# Reading a nanobody interface with CutC, change by change

The starting design is a 121-residue nanobody modelled against CutC, a PF03932 family protein from the Bacteroidota/Chlorobiota group.

Target: MNILLEIAIDGISEGLAAVRAGADRLEVCSRLDVGGLTPEEKLVQSLRKAMRIPIYCMVRPREGGFVYSPAEFQLMLADVEKFKSWKSDGIVAGFLKADGAIDTAQTIEFVRAAAPLPVTFHRAFDETPDLLHALENVIECGVARILTSGGKANAFAGKYMLRELVLRARERVEILAGGGVRPWNVRRIIDSTGVAEVHSAARDEKGLFQESVVAELRKEIPADKRRSG

Starting nanobody: QVQLVETGGGLVQPGGSLRLSCAASGFDFDYYILGWARQVPGKGLEWVSYITRLGVSIYQDSVKGRFTISRDNAKSTVYLQMNSLKPEDTAVYYCATGRAAWLLAGVGSSWGQGTQVTVSS

This is the structural model for those sequences.
Amino acid sequence: MNILLEIAIDGISEGLAAVRAGADRLEVCSRLDVGGLTPEEKLVQSLRKAMRIPIYCMVRPREGGFVYSPAEFQLMLADVEKFKSWKSDGIVAGFLKADGAIDTAQTIEFVRAAAPLPVTFHRAFDETPDLLHALENVIECGVARILTSGGKANAFAGKYMLRELVLRARERVEILAGGGVRPWNVRRIIDSTGVAEVHSAARDEKGLFQESVVAELRKEIPADKRRSG
Amino acid sequence: QVQLVETGGGLVQPGGSLRLSCAASGFDFDYYILGWARQVPGKGLEWVSYITRLGVSIYQDSVKGRFTISRDNAKSTVYLQMNSLKPEDTAVYYCATGRAAWLLAGVGSSWGQGTQVTVSS
């Protein structure tokens, strides 16, 4: 079983180290200390020049919640056009209404603007009041992937809901397990949920990026590379 | 077993129209995303459009405003209405189902056998 390893980074040296250690895809942000904001042009263009693995760029203009004014949303759409011109491989965003429900109107318009780039709906999904209802809404918006902890503080705590999301998705959307994914829990998360993709910021207990955490995650992830048949 | 059968291709002059049909069976058609991809000579496989269960349609930029995807869930059929055809639309067109990521990437989707569209004067 080939499990895709996505690593979140907010600097060029971290991106290079993540690839070196076995990352399959990068989520490119600024300010990972606040969960990730829109990255700067220099970072995205440097990564594009330096590597061939997929880079998915965050579109999140500010800290705080995921209810965006029309003006904020227009800025986010403009950022999508920039990332398409800079040869990004995907876009990451999330849109909620004030009551916590998925903002399907903004999500559909964003997905249409991003095409042909796939959109990952980020952990704003975990703030919705009913994750199974939100799942169906996000699928109907044409989103390609959902980054989720199963509605809990971390993916291990959310593993039963993650399993339910995978089953209910019925291959219509990719479930990307994220939130506290570590070398010591990633196998148990994969085995109990059936996700094919996992996400980590690969940070130590001090919050610092560690190439060794990426390498350890890679080692723990099942490989079908030795399958003969 | 998933089966997808495309029809409706042919030769057409620039500015003309064609309507492609894809008859599907072997899966819960009403539940899944359906789409079209095309193989342009010398350029490989590229995504064209997909449509969600309830009719949200998404298009590649080069076909927006000219192509319309639709589905008839009662008939398990997806359509591609192609208007204002250009020579660069010449390709083998494939119907596909799968998740949005696969349809956009052209990887891991279930495919039909394709129908040729040729746009030339």

Numbering runs sequentially along each chain, not by an antibody scheme. The nanobody's CDR1 lies against target Arg170 and Arg172, while CDR2 meets Glu140, Gly142 and the helix carrying Ile108 to Arg112. CDR3 reaches from target Pro116 to Glu174. In the framework, Trp47 rests on target Ala115 and Pro116, and Asp61 pairs with target Lys84.

All the complexes here are models, and every outcome is computed from them rather than measured. Each candidate changes the nanobody and is compared with the running best, initially the starting design.

## Candidate 1: Ile33→Tyr, Thr52→His

Ile33 in CDR1 grazes target Arg172. Thr52 in CDR2 hydrogen-bonds to both the backbone and side chain of target Glu140. What happens with rings at both positions?

Prediction: The modelled interface deteriorates sharply, leaving no reliable pose. Histidine may not fit where threonine's hydroxyl sits, though either change could be responsible.

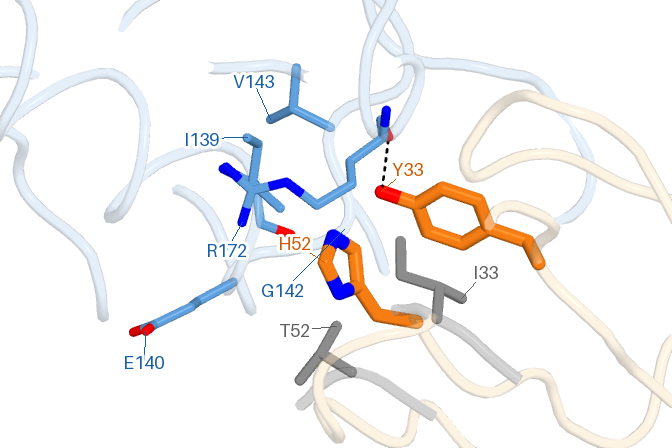
Thr52→His and Ile33→Tyr near target Glu140 and Arg172, with old side chains gray, new ones orange and target residues blue. Throughout, dashed lines are the polar contacts of just the one model drawn; some don't hold up in repeat predictions, and the text doesn't count them.

## Candidate 2: Leu54→Phe, Val56→Ile, Arg99→Ser

In CDR2, Leu54 and Val56 lean on target Glu140, and Val56 also touches Ile108. Arg99 in CDR3 forms salt bridges with target Glu171 and Glu174 and lies against Arg172. How do two larger side chains and one smaller one fare?

Prediction: This candidate is predicted to bind far worse, and its placement is uncertain. The result alone cannot separate the three changes.

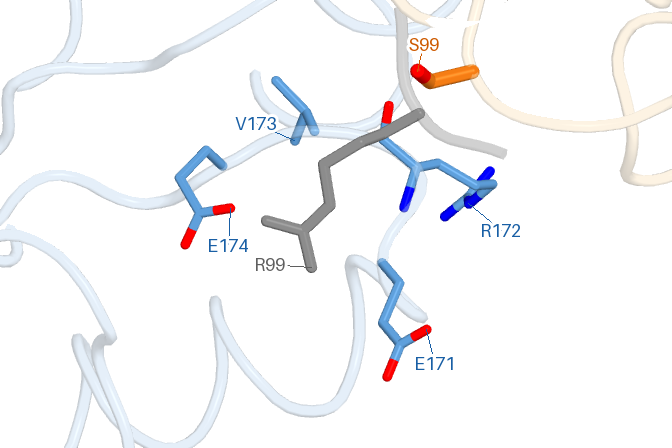
Arg99→Ser beside target Glu171, Arg172 and Glu174.

## Candidate 3: Ala105→Ser

Ala105 in CDR3 has no lasting contact with the target. Does adding a hydroxyl matter?

Prediction: The modelled interface is essentially unchanged. Serine makes no lasting contact either, which probably explains the indifference. The starting design stays.

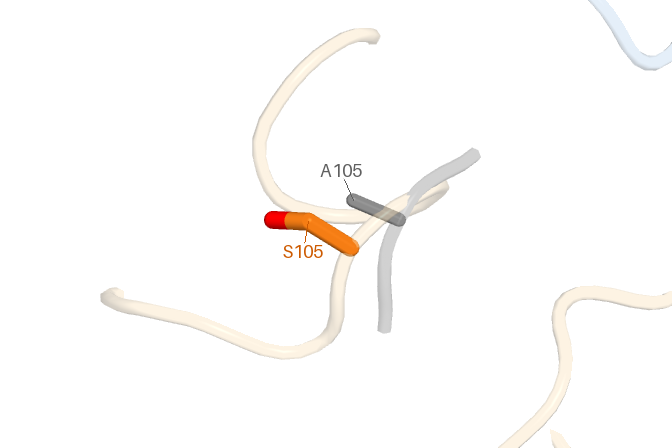
Ala105→Ser, with no target residue near enough to draw.

## Candidate 4: Arg99→Ser

Arg99 lies along target Glu171, Arg172 and Glu174, pairing with both acids. What does serine do on its own?

Prediction: It outperforms the start by a wide margin in silico and becomes the running best. Ser99 keeps only the contact with target Arg172. Holding a long, positive side chain beside another arginine may cost more than the salt bridges repay. Candidate 2's loss now points to its CDR2 changes.

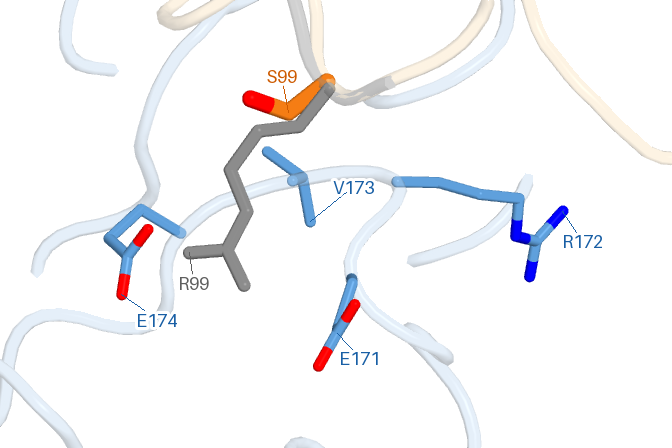
Arg99→Ser next to target residues Glu171 to Glu174.

## Candidate 5: Leu54→Ile, Ser99→Tyr

Leu54 presses on target Glu140 and hydrogen-bonds to it through its backbone, while Ser99 touches target Arg172. How do isoleucine and tyrosine suit these places?

Prediction: The modelled interface deteriorates greatly, with no dependable pose. Tyrosine may crowd position 99, or isoleucine's branch near the backbone may disturb CDR2.

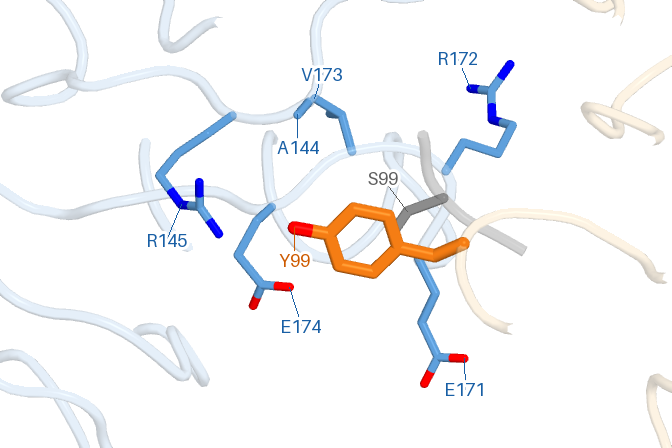
Ser99→Tyr laid onto the earlier design's pose, near target Arg145, Arg172 and Glu174.

## Candidate 6: Tyr32→Asp, Thr52→Arg

Tyr32 in CDR1 hydrogen-bonds to target Arg170 and lies against it and Arg172. Thr52 holds target Glu140. What if each takes the charge opposite to its partner's?

Prediction: Binding is predicted to be much worse, and no convincing complex forms. Complementary charge probably cannot replace the ring's broad surface or threonine's close fit, though their shares are unknown.

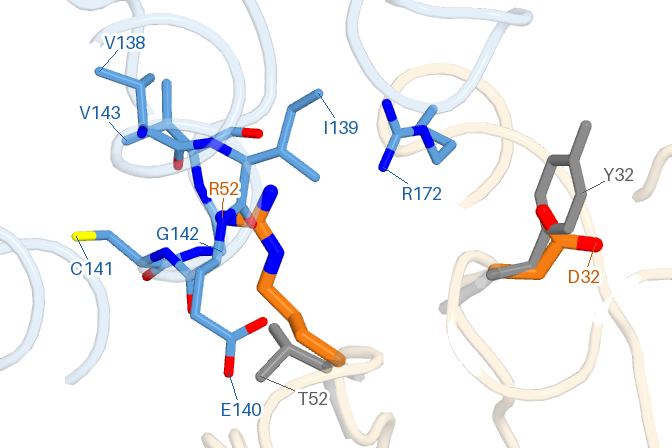
Thr52→Arg and Tyr32→Asp laid onto the earlier design's pose, near target Glu140 and Arg172.

## Candidate 7: Tyr31→Gln, Tyr32→Phe, Ser99→Phe

Both CDR1 tyrosines cover target Arg170 and Arg172, with Tyr31 hydrogen-bonding to Arg172 and Tyr32 to Arg170. Ser99 also touches Arg172. What follows from redistributing the rings?

Prediction: The candidate underperforms heavily in silico, without a trustworthy pose. A lost ring at 31, a lost hydroxyl at 32 and added bulk at 99 are all plausible causes.

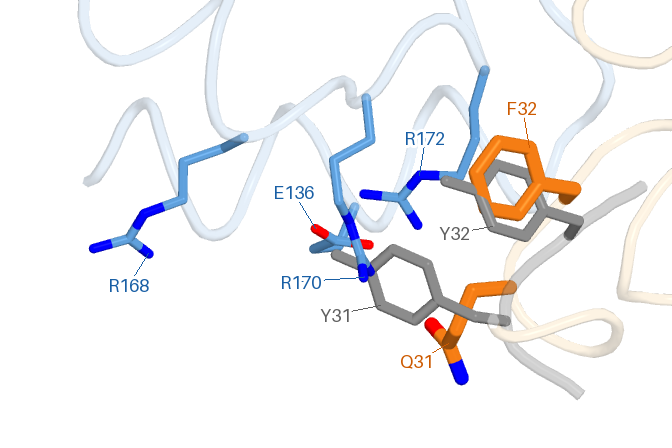
Tyr31→Gln and Tyr32→Phe near target Arg168, Arg170 and Arg172.

## Candidate 8: Ser57→Tyr

Ser57 in CDR2 hydrogen-bonds to target Arg112 through its backbone. Does the side chain make a difference?

Prediction: The modelled interface deteriorates markedly, although Tyr57 keeps that bond. The contacts do not explain the drop, but the ring's bulk may suit this spot poorly.

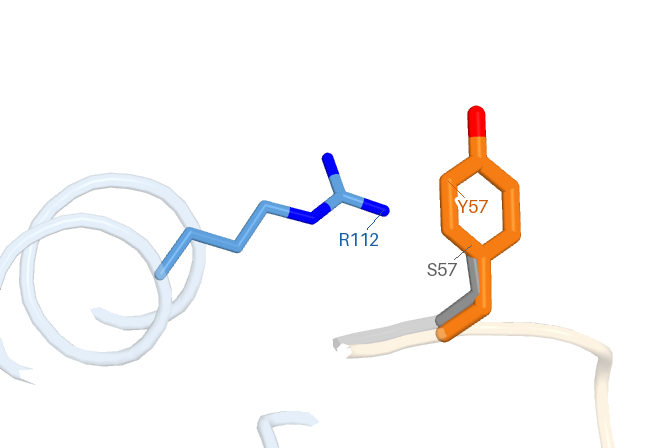
Ser57→Tyr beside target Arg112.

## Candidate 9: Ile33→Trp, Tyr59→His

Ile33 brushes target Ile139 and Arg172, and Tyr59 in CDR2 just reaches target Ala115. How do these marginal positions respond?

Prediction: The design is predicted to bind far worse and has no clear placement. As in candidate 1, a ring at 33 may lack room, but neither candidate tests it alone.

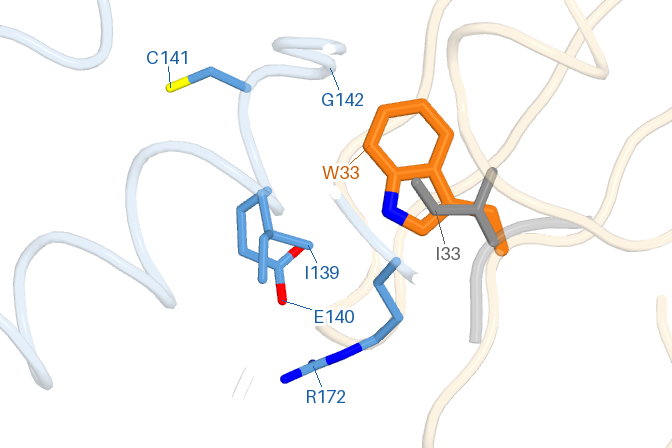
Ile33→Trp near target Ile139, Gly142 and Arg172.

## Candidate 10: Ala100→Pro, Val107→Arg

In CDR3, Ala100 rests on target Ala144, whereas Val107 makes no persistent contact. What do a rigid ring and a charge bring?

Prediction: The modelled interface improves, and both changes enter the running best. Pro100 spreads across target Gly142, Val143 and Ala144, and Ser99 gains a hydrogen bond to target Glu174. Arg107 stays clear of the target. Proline may stiffen the loop while covering more surface, although its effect is not isolated.

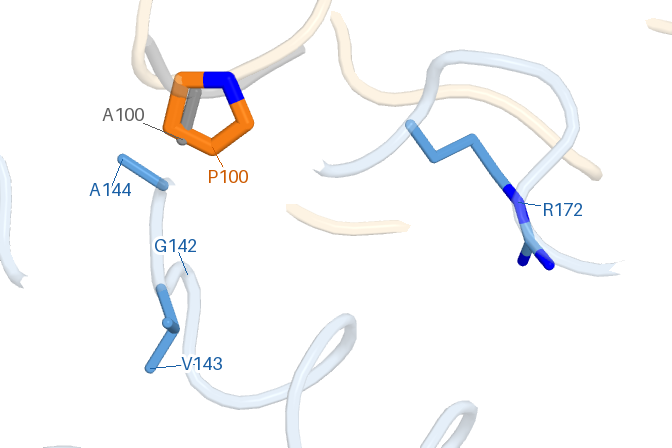
Ala100→Pro against target Gly142, Val143 and Ala144.

## Candidate 11: Thr52→Ile, Tyr59→Ile

Thr52 is hydrogen-bonded to target Glu140, and Tyr59 skims target Ala115. What does isoleucine do at both?

Prediction: This pair underperforms severely in silico, and the pose becomes unreliable. Isoleucine branches like threonine but lacks its hydroxyl, a likely cause, though position 59 may contribute.

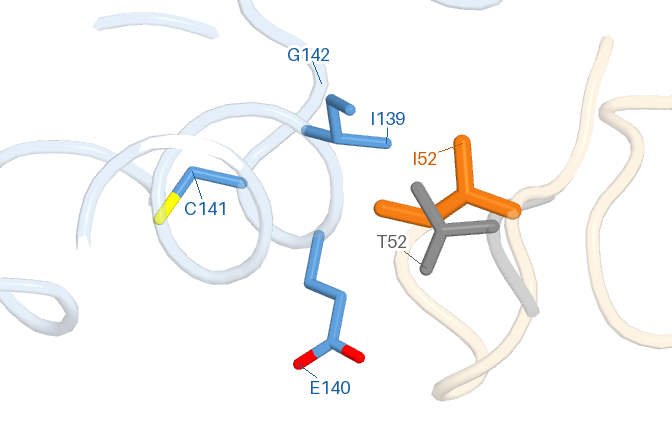
Thr52→Ile beside target Glu140 and Gly142.

## Candidate 12: Ser57→Ala, Trp102→Leu, Gly108→Ala

Ser57 has its backbone bond to target Arg112. In CDR3, Trp102 hydrogen-bonds to target Glu174 and lies against Arg227, while Gly108 has no regular partner. How do three aliphatic replacements fare?

Prediction: The design is predicted to bind better, and all three changes carry forward. Ala57 keeps the backbone bond, Leu102 and Ala108 make no lasting contacts, and Ser99 loses its bond to target Glu174. The contacts do not account for the gain, which might lie in the loop's own shape.

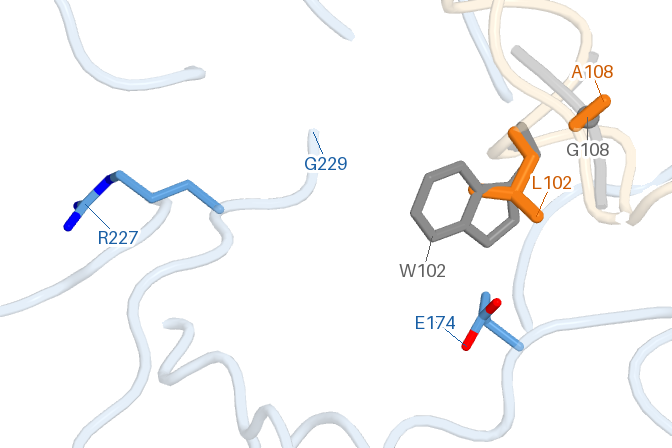
Trp102→Leu and Gly108→Ala, with target Glu174 and Arg227.

## Candidate 13: Leu54→Asn, Ser99→Pro, Ala101→Ser

Leu54 holds target Glu140, Ser99 touches Arg172, and Ala101 in CDR3 grazes target Ala144, Arg145 and Glu174. What comes of two polar side chains and another proline?

Prediction: The modelled interface deteriorates substantially. Asn54 still touches target Glu140 but loses the backbone bond, Pro99 meets Glu171 and Arg172, and Ser101 only brushes Ala144. The binder's Tyr31, Tyr32 and Pro100 each lose a contact too, suggesting a shift across all three loops.

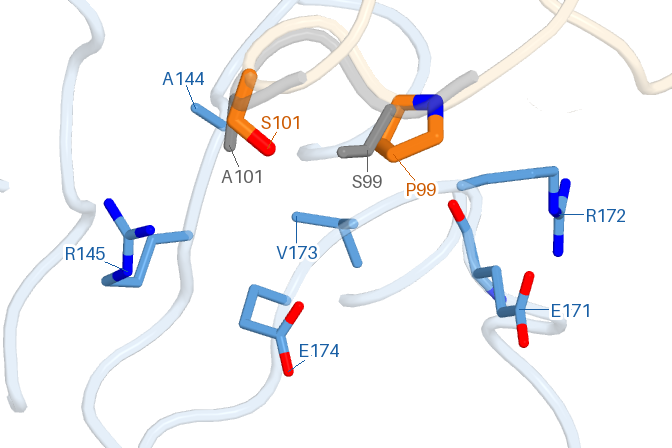
Ser99→Pro and Ala101→Ser near target Ala144, Glu171 and Arg172.

## Candidate 14: Val56→Gly, Pro100→Val, Ala101→Val

Val56 sits on target Ile108, Pro100 covers target Gly142 to Ala144, and Ala101 lightly touches the surface alongside. What if one valine goes and two arrive?

Prediction: Predicted binding is far worse, with no settled pose. Glycine removes a hydrophobic contact and the valines may crowd or reshape CDR3, so the cause stays open.

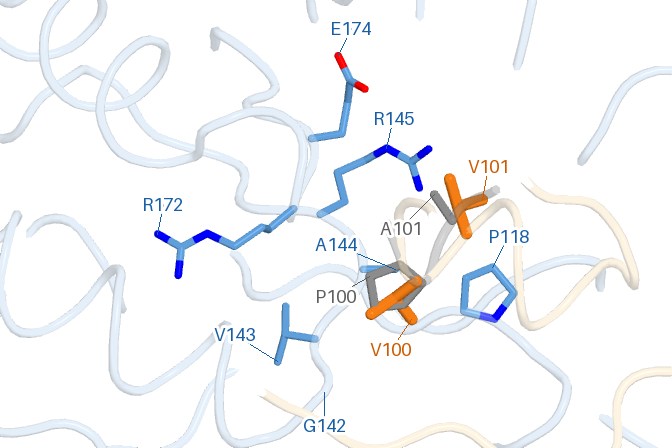
Pro100→Val and Ala101→Val near target Gly142, Ala144 and Arg145.

## Candidate 15: Thr52→Asp

Thr52 hydrogen-bonds twice to target Glu140. How does a similarly sized acid compare?

Prediction: It underperforms drastically in silico and yields no credible pose. Aspartate probably repels the glutamate and, like the histidine, arginine and isoleucine tried here, lacks threonine's compact hydroxyl.

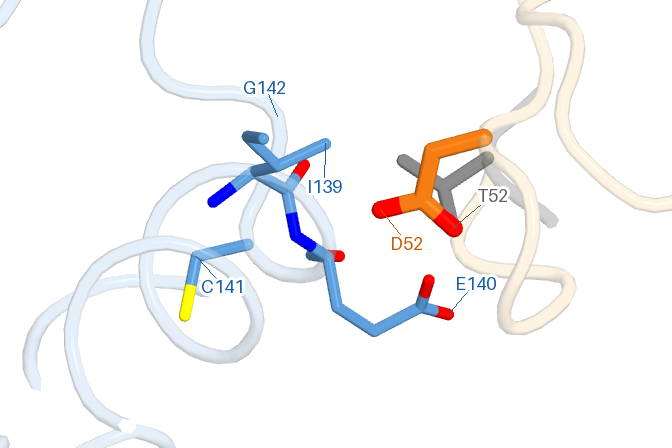
Thr52→Asp laid onto the earlier design's pose, beside target Glu140.

## Candidate 16: Ala57→Leu

Ala57 meets target Arg112 through a backbone hydrogen bond. What does a longer hydrophobic side chain do?

Prediction: The modelled interface deteriorates steeply. Leu57 loses the bond and only grazes the arginine. Taken with the tyrosine result, this suggests that the position needs a small residue.

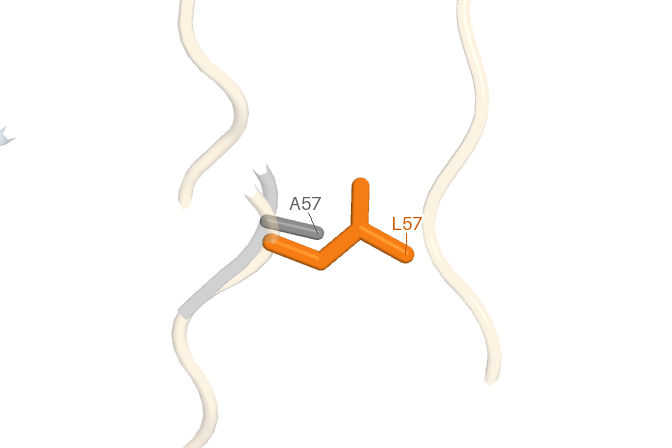
Ala57→Leu, with no target residue close enough to draw.

## The resulting design

The best design overall is candidate 12, carrying Ser57→Ala, Arg99→Ser, Ala100→Pro, Trp102→Leu, Val107→Arg and Gly108→Ala. It is predicted to bind far better than the start, with a confidently modelled interface.

Final nanobody: QVQLVETGGGLVQPGGSLRLSCAASGFDFDYYILGWARQVPGKGLEWVSYITRLGVAIYQDSVKGRFTISRDNAKSTVYLQMNSLKPEDTAVYYCATGSPALLLAGRASSWGQGTQVTVSS

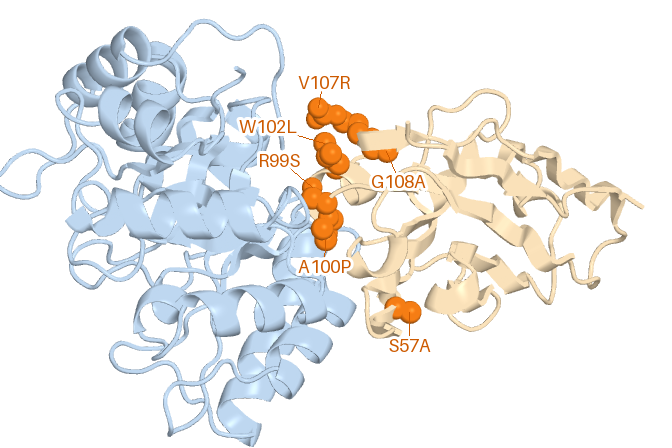
The final complex, with the target pale blue, the nanobody pale orange and side chains that differ from the start as orange spheres.

## What this target wants

The predictions favor a small hydroxyl-bearing threonine at binder position 52, facing target Glu140, and serine or alanine at 57, beside target Arg112. They favor serine over arginine at 99, despite the lost salt bridges. With less certainty, since these positions changed only in combination, they favor tyrosines at 31 and 32 over target Arg170 and Arg172, hydrophobic Leu54 and Val56, and proline at 100 on target Gly142 to Ala144.

Untested binder residues complete the modelled interface: Asp28 and Asp61 supply salt bridges, Tyr50 hydrogen-bonds to target Gly142, and Trp47, Ile58 and Leu104 provide hydrophobic cover between target Val111 and Pro118.

The clearest things to avoid in these models are an acid at 52 and bulk at 57. Rings at 33 or 99 are also suspect, having appeared only in combinations predicted to bind much worse.